Mutating an antibody Fv against a NUDIX hydrolase

The target, a NUDIX family hydrolase from the Microgenomates group, possibly a single domain of it: MSRYHQDEETRVSGERHAGIVIKDKKILLIHRIKEGYEYYVFPGGHRRIDETGSQTVIREAAEETGIKVNDPELAFEFKDYRTRNTDYYYFCEGNQGDQPHLNGEEAGADPEVDYYDPLWINLEKIEELNILPKYAKWWLIEFLKNK

The starting heavy chain (HC) and light chain (LC) variable domains: VH: QVQLQESGPGLVKPSETLSLTCTVSGGSIDDPLYDWGWIRQPPGKGLEWIGSIFDDGDTDYNPSLKSRVTISVDTSKNQFSLKMNSMTAADTAVYYCARMIGIIIIIPGGDPPTPHAYWGQGTLVTVSS VL: QSALTQPPSVSGAPGQRVAISCTGSSANLSDGNAVHWYQQLPRTAPKLLIYGDDKRASGVPDRFSGSQSGTSASLVITGLQPEDEADYFCQSYDRNGSETVFGTGTKVTVL

Here is the predicted structure of the unmutated complex.
């Protein structure tokens, strides 16, 4: 499957803003199984006209995972010259003790058709997982090696 | 500086399989920010993308060629390869390997790197009996 | 896979301005896909000239400029020089970036 193939309904041309939410050596990810294909994504989405990127991450994390994140700080941008898109990634901390749960628009989805499960994943296990996009996974692994 | 070099036979008989290898030096193919492509150019004509591969083996192919093309990568040798089955005279072309423009990482407060695309010098493949 | 359409040739005298069009469809130019331009001197491999619609690659003189609007892109060469005589190709993507598509190519002749 092409690395750049994305569902058009989940991406709007322009900007995606995503959170790297780390707490107690775990990272907040969303486990997806769609049409038999298993992957993990960062919480995030497209910015609304009246939002900042930080506000987007806060809203999307709450909607997608139920986790309230604090003070997102821009960590890096990926400029993708295939699609003219820029993806923005922010370091965030989630609130202590919170357990992720599906919120908002995904709450009624049929798990056999479109599985959606937000969860905390041990940082030591991320290399084993199909985290997308692959360049963001790669950057995160390199960043963690240098800590 | 990254350099790419095609290697393989210059003459292929009709119906046989073309096998080309691209050797990358001055940089690593084990780099998820770039895709590695094969492009061909018939004499006096334009460029035709054959397909591309990433460091992890993910591939994209030109749909008109997909049924007879396989691209592979060997990160331990810093190489990627093209196999094209059922060659005909219409496949006579210069074959290029290339590192395509990829993704730029921008860190706040830093200058973004300037993207580059690197091409091999090309190798003429003639399909003739 | 449809190629991006370019004029087969354009010409100009030294010092003049030439423009090369690159026309696609909503699936490859106006659908969020970036346009790149390559210069191919005789008997050499293509070399990146313009990337991301309008940005010059390293070492490219500022007399080369690119632009994109709708389903069309344009490469402009001002102050045309004899060494600019070459083939020029645009390149973009199809199907949300999964397929690479080249233009048909334009030969620039310096008179």
């Amino acid at each position: 499957m092409s690395r750049y193939h994305q569902d058009e309904e989940t991406r709007v041309s322009g900007e995606r803003h995503a959170g790297i939410v780390i707490k107690d050596k775990k990272i907040l990810l969303i486990h997806r199984i769609k049409e038999g294909y298993e992957y993990y994504v960062f919480p995030g989405g497209h910015r609304r006209i009246d939002e900042t990127g930080s506000q987007t991450v806060i809203r999307e994390a709450a909607e997608e995972t139920g986790i309230k994140v604090n003070d997102p700080e821009l960590a890096f941008e990926f400029k993708d010259y295939r699609t003219r898109n820029t993806d923005y990634y922010y370091f965030c901390e989630g609130n202590q003790g919170d357990q992720p749960h599906l919120n908002g628009e995904e709450a009624g989805a049929d798990p056999e058709v479109d599985y959606y499960d937000p969860l905390w994943i041990n940082l030591e296990k991320i290399e084993e997982l199909n985290i997308l996009p692959k360049y963001a996974k790669w950057w995160l692994i390199e960043f963690l090696k240098n800590k | 500086q990254v350099q790419l070099q095609e290697s393989g036979p210059g003459l292929v008989k009709p119906s046989e399989t073309l096998s080309l290898t691209c050797t990358v030096s001055g940089g690593s193919i084990d780099d998820p920010l770039y895709d590695w492509g094969w492009i061909r150019q018939p004499p006096g004509k334009g460029l035709e993308w054959i397909g591309s591969i990433f460091d992890d083996g993910d591939t994209d192919y030109n749909p008109s060629l997909k049924s007879r093309v396989t691209i592979s990568v060997d990160t331990s040798k810093n190489q990627f390869s093209l196999k094209m089955n059922s060659m005909t005279a219409a496949d006579t072309a210069v074959y290029y390997c290339a590192r395509m423009i990829g993704i730029i990482i921008i860190i706040p407060g830093g200058d973004p790197p300037t993207p580059h695309a690197y091409w091999g010098q090309g190798t003429l493949v003639t399909v003739s009996s | 896979q449809s190629a991006l359409t370019q004029p087969p040739s354009v010409s100009g005298a030294p010092g003049q301005r030439v423009a090369i069009s690159c026309t696609g469809s909503s699936a490859n130019l106006s659908d969020g896909n970036a346009v790149h331009w390559y210069q191919q001197l005789p008997r050499t491999a293509p070399k990146l000239l313009i990337y991301g619609d309008d940005k010059r690659a390293s070492g490219v003189p500022d007399r080369f400029s690119g632009s994109q609007s709708g389903t069309s892109a344009s490469l402009v060469i001002t102050g045309l020089q004899p060494e600019d005589e070459a083939d020029y190709f645009c390149q973009s993507y199809d199907r949300n970036g999964s397929e690479t598509v080249f233009g048909t190519g334009t030969k620039v002749t310096v008179l």

The site on the target combines a strand from Leu74 to Asp80, the loop residues Tyr81 and Arg82, nearby Arg84, and a helical patch of Lys134, Tyr135, Trp138 and Trp139. HC CDR3 lies along the strand, HC CDR1 reaches the helix, and the LC gathers around Tyr81, Arg82 and Arg84.

Residues marked HC or LC, and all mutations, belong to the antibody; other residues are the target's. Numbering is sequential along each chain. All structures and outcomes here are model predictions, with no experiment behind them.

1. HC I104L+I105V changes two CDR3 residues. HC Ile104 makes a backbone hydrogen bond with Lys79 and packs on Tyr81, while HC Ile105 rests against Phe78, Trp138 and Trp139. The pair is predicted to leave binding about where it was, so the starting design stays. The leucine keeps both contacts, and the shorter valine holds only Phe78. A new contact between HC Pro32 and Tyr135 may offset the losses.

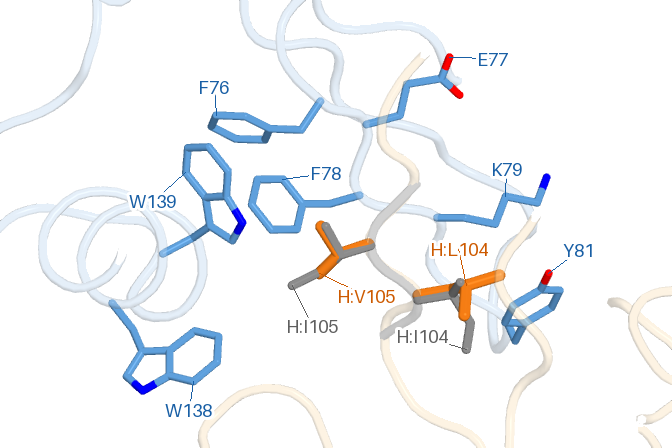
HC I104L+I105V near Phe78, Lys79, Tyr81, Trp138 and Trp139, with old side chains gray, new ones orange and target residues blue. Each close-up shows one of several predicted models, with close polar atoms joined by dashes; the text goes by what most predictions agree on, which may be fewer bonds.

2. HC I101N+I107Q replaces an isoleucine that packs on Tyr81 and another that grazes Ala75. The predicted effect on binding is negative, and the variant is dropped. HC Asn101 hardly reaches Tyr81, and HC Gln107 only brushes Ala75, Phe76 and Trp139. Polar amides are probably poor substitutes for hydrocarbon beside these largely nonpolar groups.

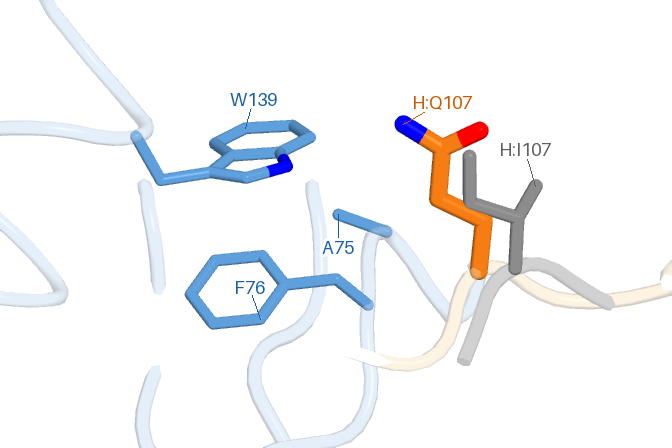
HC I107Q beside Ala75, Phe76 and Trp139.

3. HC I106L+LC N96Y alters HC Ile106, which meets Glu77 through packing and a backbone hydrogen bond, and LC Asn96, which skims Tyr4. Against the best design so far, this is predicted to be a poorer binder. The leucine keeps both interactions, and the tyrosine finds no steady partner. These contacts do not explain the decline.

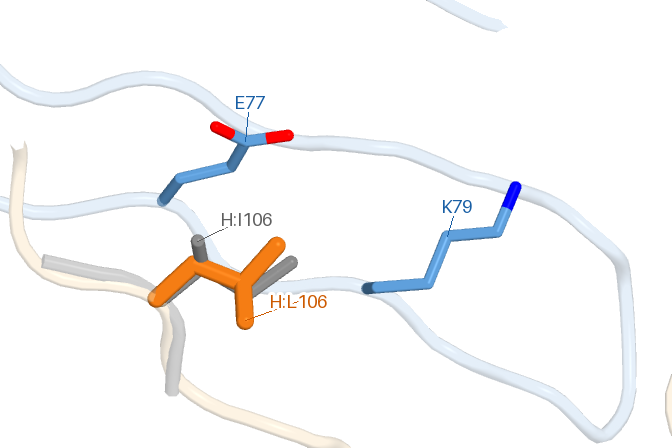
HC I106L beside Glu77 and Lys79.

4. HC D55V+P108R replaces an aspartate salt-bridged to Arg3 and a proline nestled against Leu74 and Ala75. The pair impairs modelled binding and is set aside. HC Val55 has no lasting contact, HC Arg108 only grazes the strand, and HC Phe54 and HC Asp56 also lose Arg3. Giving up ionic and nonpolar contacts together, with little in return, is a plausible cause.

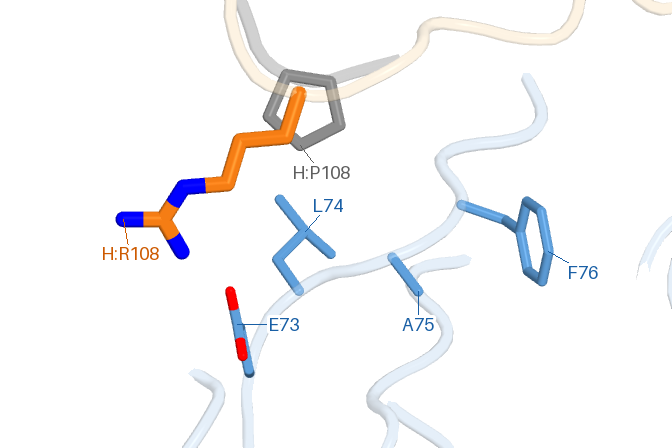
HC P108R beside Glu73, Leu74, Ala75 and Phe76.

5. HC D35L+I103V changes an aspartate that forms a salt bridge with Arg82 and an isoleucine seated among Phe78, Asp80 and Tyr135. The predicted effect on binding is positive, making this the best design so far. HC Leu35 packs on Arg82, and HC Val103 keeps all three neighbours. HC CDR2 lets go of Arg3, while HC Pro32 gains Lys134 and Tyr135, and HC Leu33 gains Tyr135. Closer packing on the helix may outweigh the lost salt bridges, though neither mutation is tested alone.

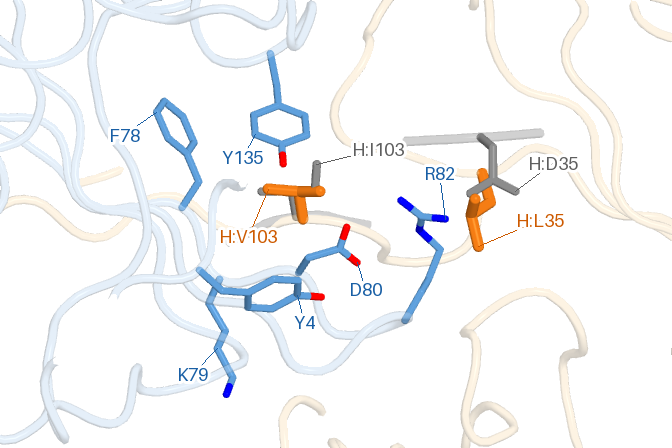
HC D35L+I103V with Phe78, Asp80, Arg82 and Tyr135.

6. HC F54Y+LC G32E modifies HC Phe54, now packed on Arg82, and LC Gly32, which lightly touches Lys79 and Arg84. Compared with the best design so far, the variant is expected to bind less well. The tyrosine trades packing for a hydrogen bond to Arg82, and the glutamate makes no salt bridge. HC Leu33 loses Trp138 and HC Ile107 loses Trp139, so reduced cover of the tryptophans may contribute.

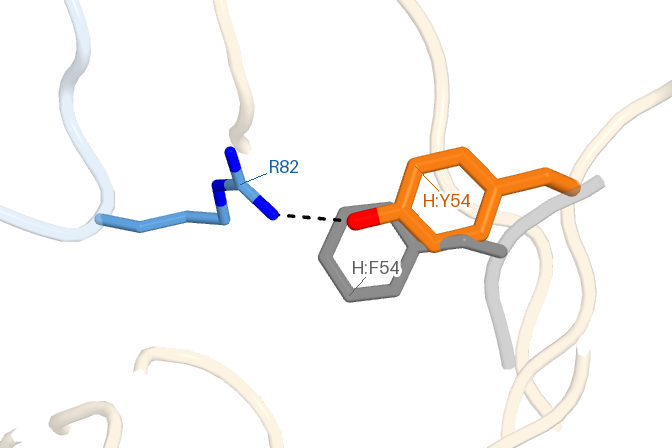
HC F54Y beside Arg82.

7. LC A27Y+Y93D replaces an alanine in marginal contact with Arg84 and a tyrosine that packs on Tyr81 and Arg82. The pair greatly impairs predicted binding and is discarded. LC Tyr27 finds no steady contact, and LC Asp93 touches Arg82 without a salt bridge and misses Tyr81. HC CDR1 also loses Tyr135. A small acid probably cannot replace a ring broad enough to span both loop residues.

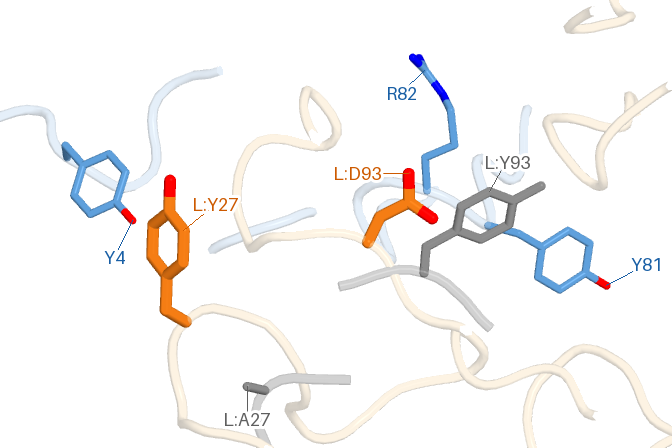
LC A27Y+Y93D with Tyr4, Tyr81 and Arg82.

8. HC D60E+G102Q changes HC Asp60, which by now has no steady contact, and HC Gly102, which forms a backbone hydrogen bond with Tyr81. The computed effect on binding is positive, and both mutations are carried forward. HC Glu60 remains unengaged. HC Gln102 keeps the backbone bond, hydrogen-bonds to Asp80, and packs on Asp80 and Arg82. A neutral amide suits a spot between opposite charges, which could explain the gain, although the two mutations are not separated.

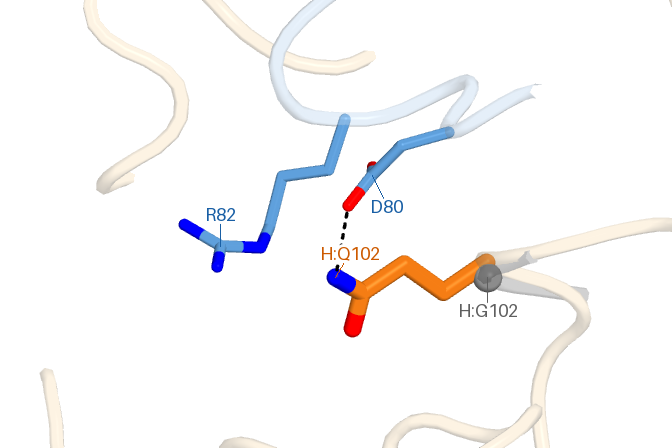
HC G102Q beside Asp80 and Arg82.

9. HC F54Y+I105V combines two earlier mutations, at the phenylalanine on Arg82 and the isoleucine on Phe78 and Trp139. Against the best design so far, this is predicted to be a far poorer binder. The tyrosine again hydrogen-bonds to Arg82, and the valine keeps both aromatic partners. However, HC Pro32 loses Lys134 and Tyr135, and HC Gln102 loses its bond to Asp80. New salt bridges from HC Asp58 and HC Glu60 apparently cannot compensate.

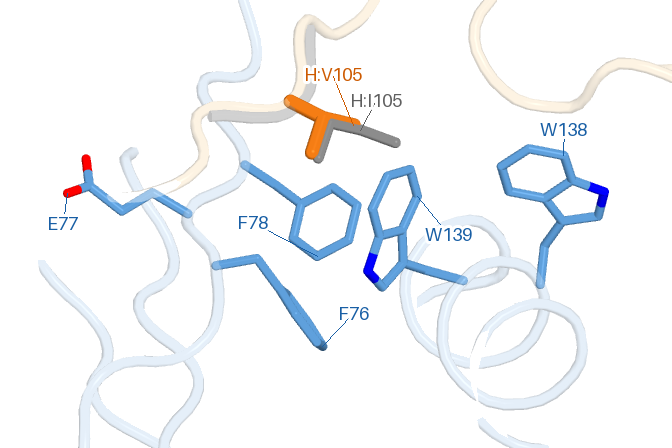
HC I105V beside Phe78, Trp138 and Trp139.

10. HC F54Y+I104L alters the same phenylalanine along with HC Ile104, which now packs on both Lys79 and Tyr81. The pair weakens modelled binding and is not kept. The leucine retains the backbone bond and Tyr81 but loses its packing on Lys79, while HC Gln102 disengages from Asp80. The tyrosine bonds to Arg82 as before. Every variant carrying F54Y is predicted to lose ground, which casts suspicion on the added hydroxyl without isolating it.

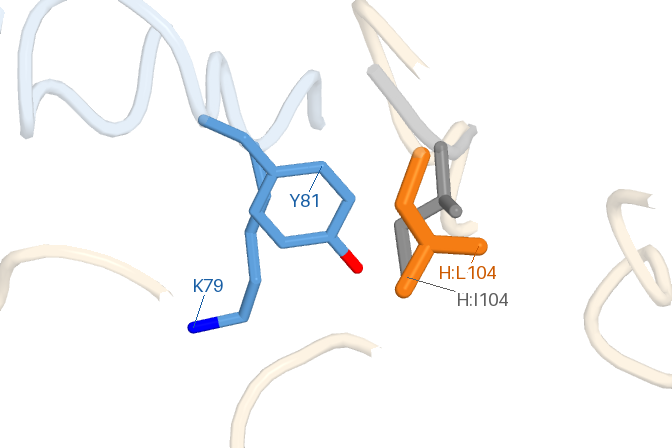
HC I104L beside Lys79 and Tyr81.

11. HC Q102I+LC Y93M replaces the glutamine touching Asp80 and Arg82 and the tyrosine spanning Tyr81 and Arg82. The predicted effect on binding is strongly negative, so neither is retained. The isoleucine keeps Arg82 and the backbone bond, but its side chain cannot hydrogen-bond to Asp80. The methionine holds only Arg82. Both losses probably loosen the grip on this loop.

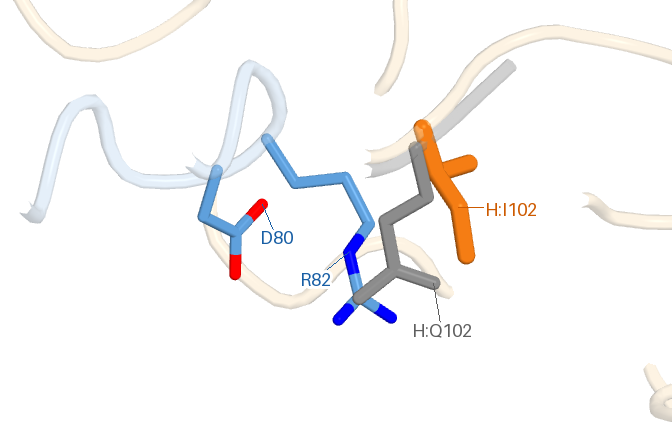
HC Q102I beside Asp80 and Arg82.

12. LC Y51D+R95K changes a framework tyrosine that brushes Tyr81 and an arginine close to the like-charged Arg84. Relative to the best design so far, weaker binding is predicted. The aspartate packs on and hydrogen-bonds to Tyr81, and the lysine makes no steady contact, both of which look helpful locally. The cost may lie elsewhere, since HC Gln102 loses Asp80 and HC Pro113 loses Trp139.

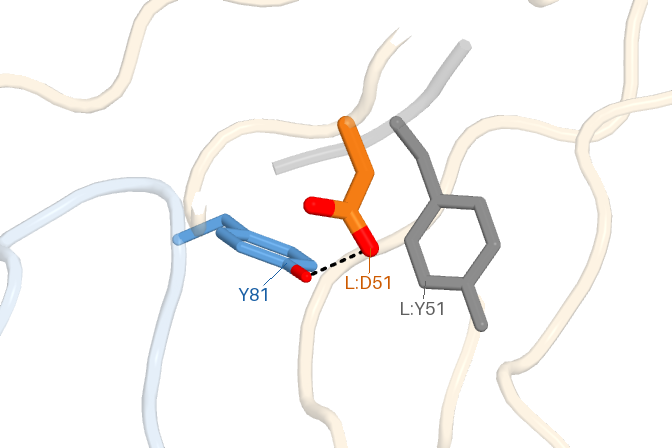
LC Y51D beside Tyr81.

13. HC I104Y+LC Y93L adds a ring where isoleucine packs on Lys79 and Tyr81, and removes the one against Tyr81 and Arg82. The pair lowers predicted affinity and is dropped. HC Tyr104 preserves the old contacts, but LC Leu93 reaches only Tyr81, and the HC Gln102 side chain loses Asp80 and Arg82. Like aspartate and methionine, leucine at LC 93 seems unable to cover both loop residues.

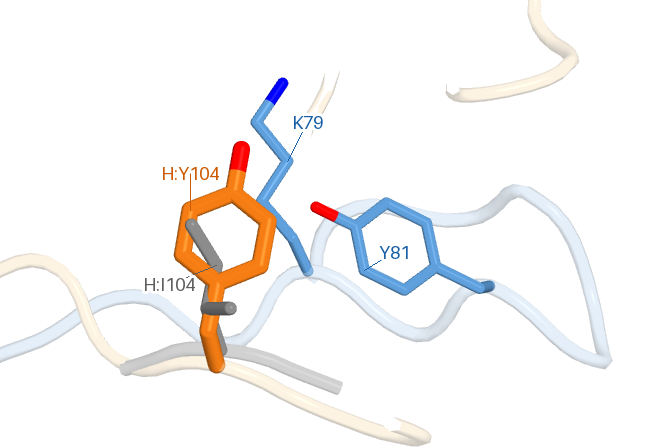
HC I104Y beside Lys79 and Tyr81.

14. HC I107T+LC N33D replaces an isoleucine now packed on Trp139 and an asparagine that packs on and hydrogen-bonds to Arg84. The computed effect on binding is negative, and the best design so far stands. The threonine loses Trp139 and merely skims Ala75 and Phe76. The aspartate leaves Arg84 to pack on Lys79 and Tyr81, forming a salt bridge with the lysine. As with glutamine, a polar residue at HC 107 may fit this aromatic surface poorly.

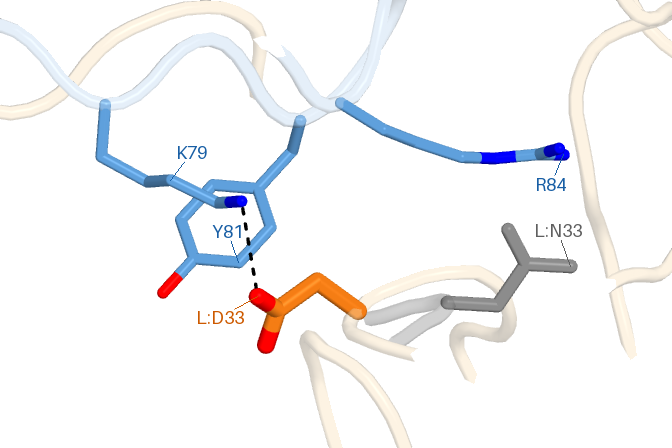
LC N33D with Lys79, Tyr81 and Arg84.

The best design overall is variant 8, which carries HC D35L+D60E+G102Q+I103V. It is predicted to bind far better than the start, with a confidently modelled interface.

Its sequences: VH: QVQLQESGPGLVKPSETLSLTCTVSGGSIDDPLYLWGWIRQPPGKGLEWIGSIFDDGDTEYNPSLKSRVTISVDTSKNQFSLKMNSMTAADTAVYYCARMIQVIIIIPGGDPPTPHAYWGQGTLVTVSS VL: QSALTQPPSVSGAPGQRVAISCTGSSANLSDGNAVHWYQQLPRTAPKLLIYGDDKRASGVPDRFSGSQSGTSASLVITGLQPEDEADYFCQSYDRNGSETVFGTGTKVTVL

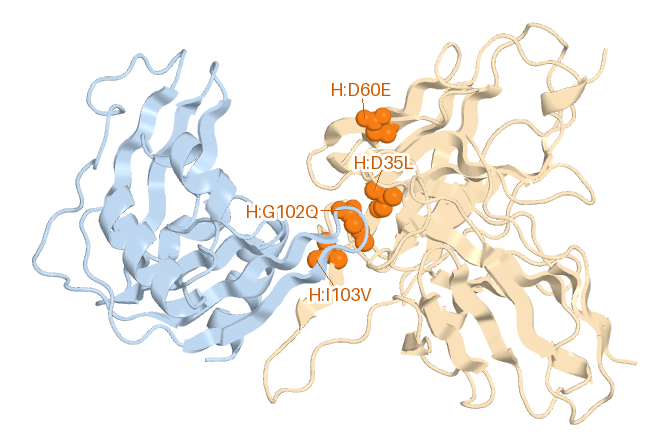
The final complex, with the target pale blue, the antibody pale orange and side chains that differ from the start shown as orange spheres.

For this target, the predictions favor an HC CDR3 whose backbone pairs with Glu77, Lys79 and Tyr81 through HC 106, 104 and 102. They favor aliphatic side chains at HC 101 and 103 to 107, packed along the strand and against Tyr81, Tyr135 and Trp139, with glutamine at HC 102 reaching Asp80. Proline and leucine at HC 32 and 33 cover the helix. Around the loop, the preferred residues are phenylalanine at HC 54 on Arg82, tyrosine at LC 93 across Tyr81 and Arg82, and asparagine at LC 33 on Arg84.

The predictions discourage polar replacements at HC 101 and 107, tyrosine at HC 54, loss of the ring at LC 93, and changes that pull HC Gln102 away from Asp80. An extra salt bridge or hydrogen bond often fails to repay lost packing. Because every variant changes two residues, these preferences are inferences from pairs.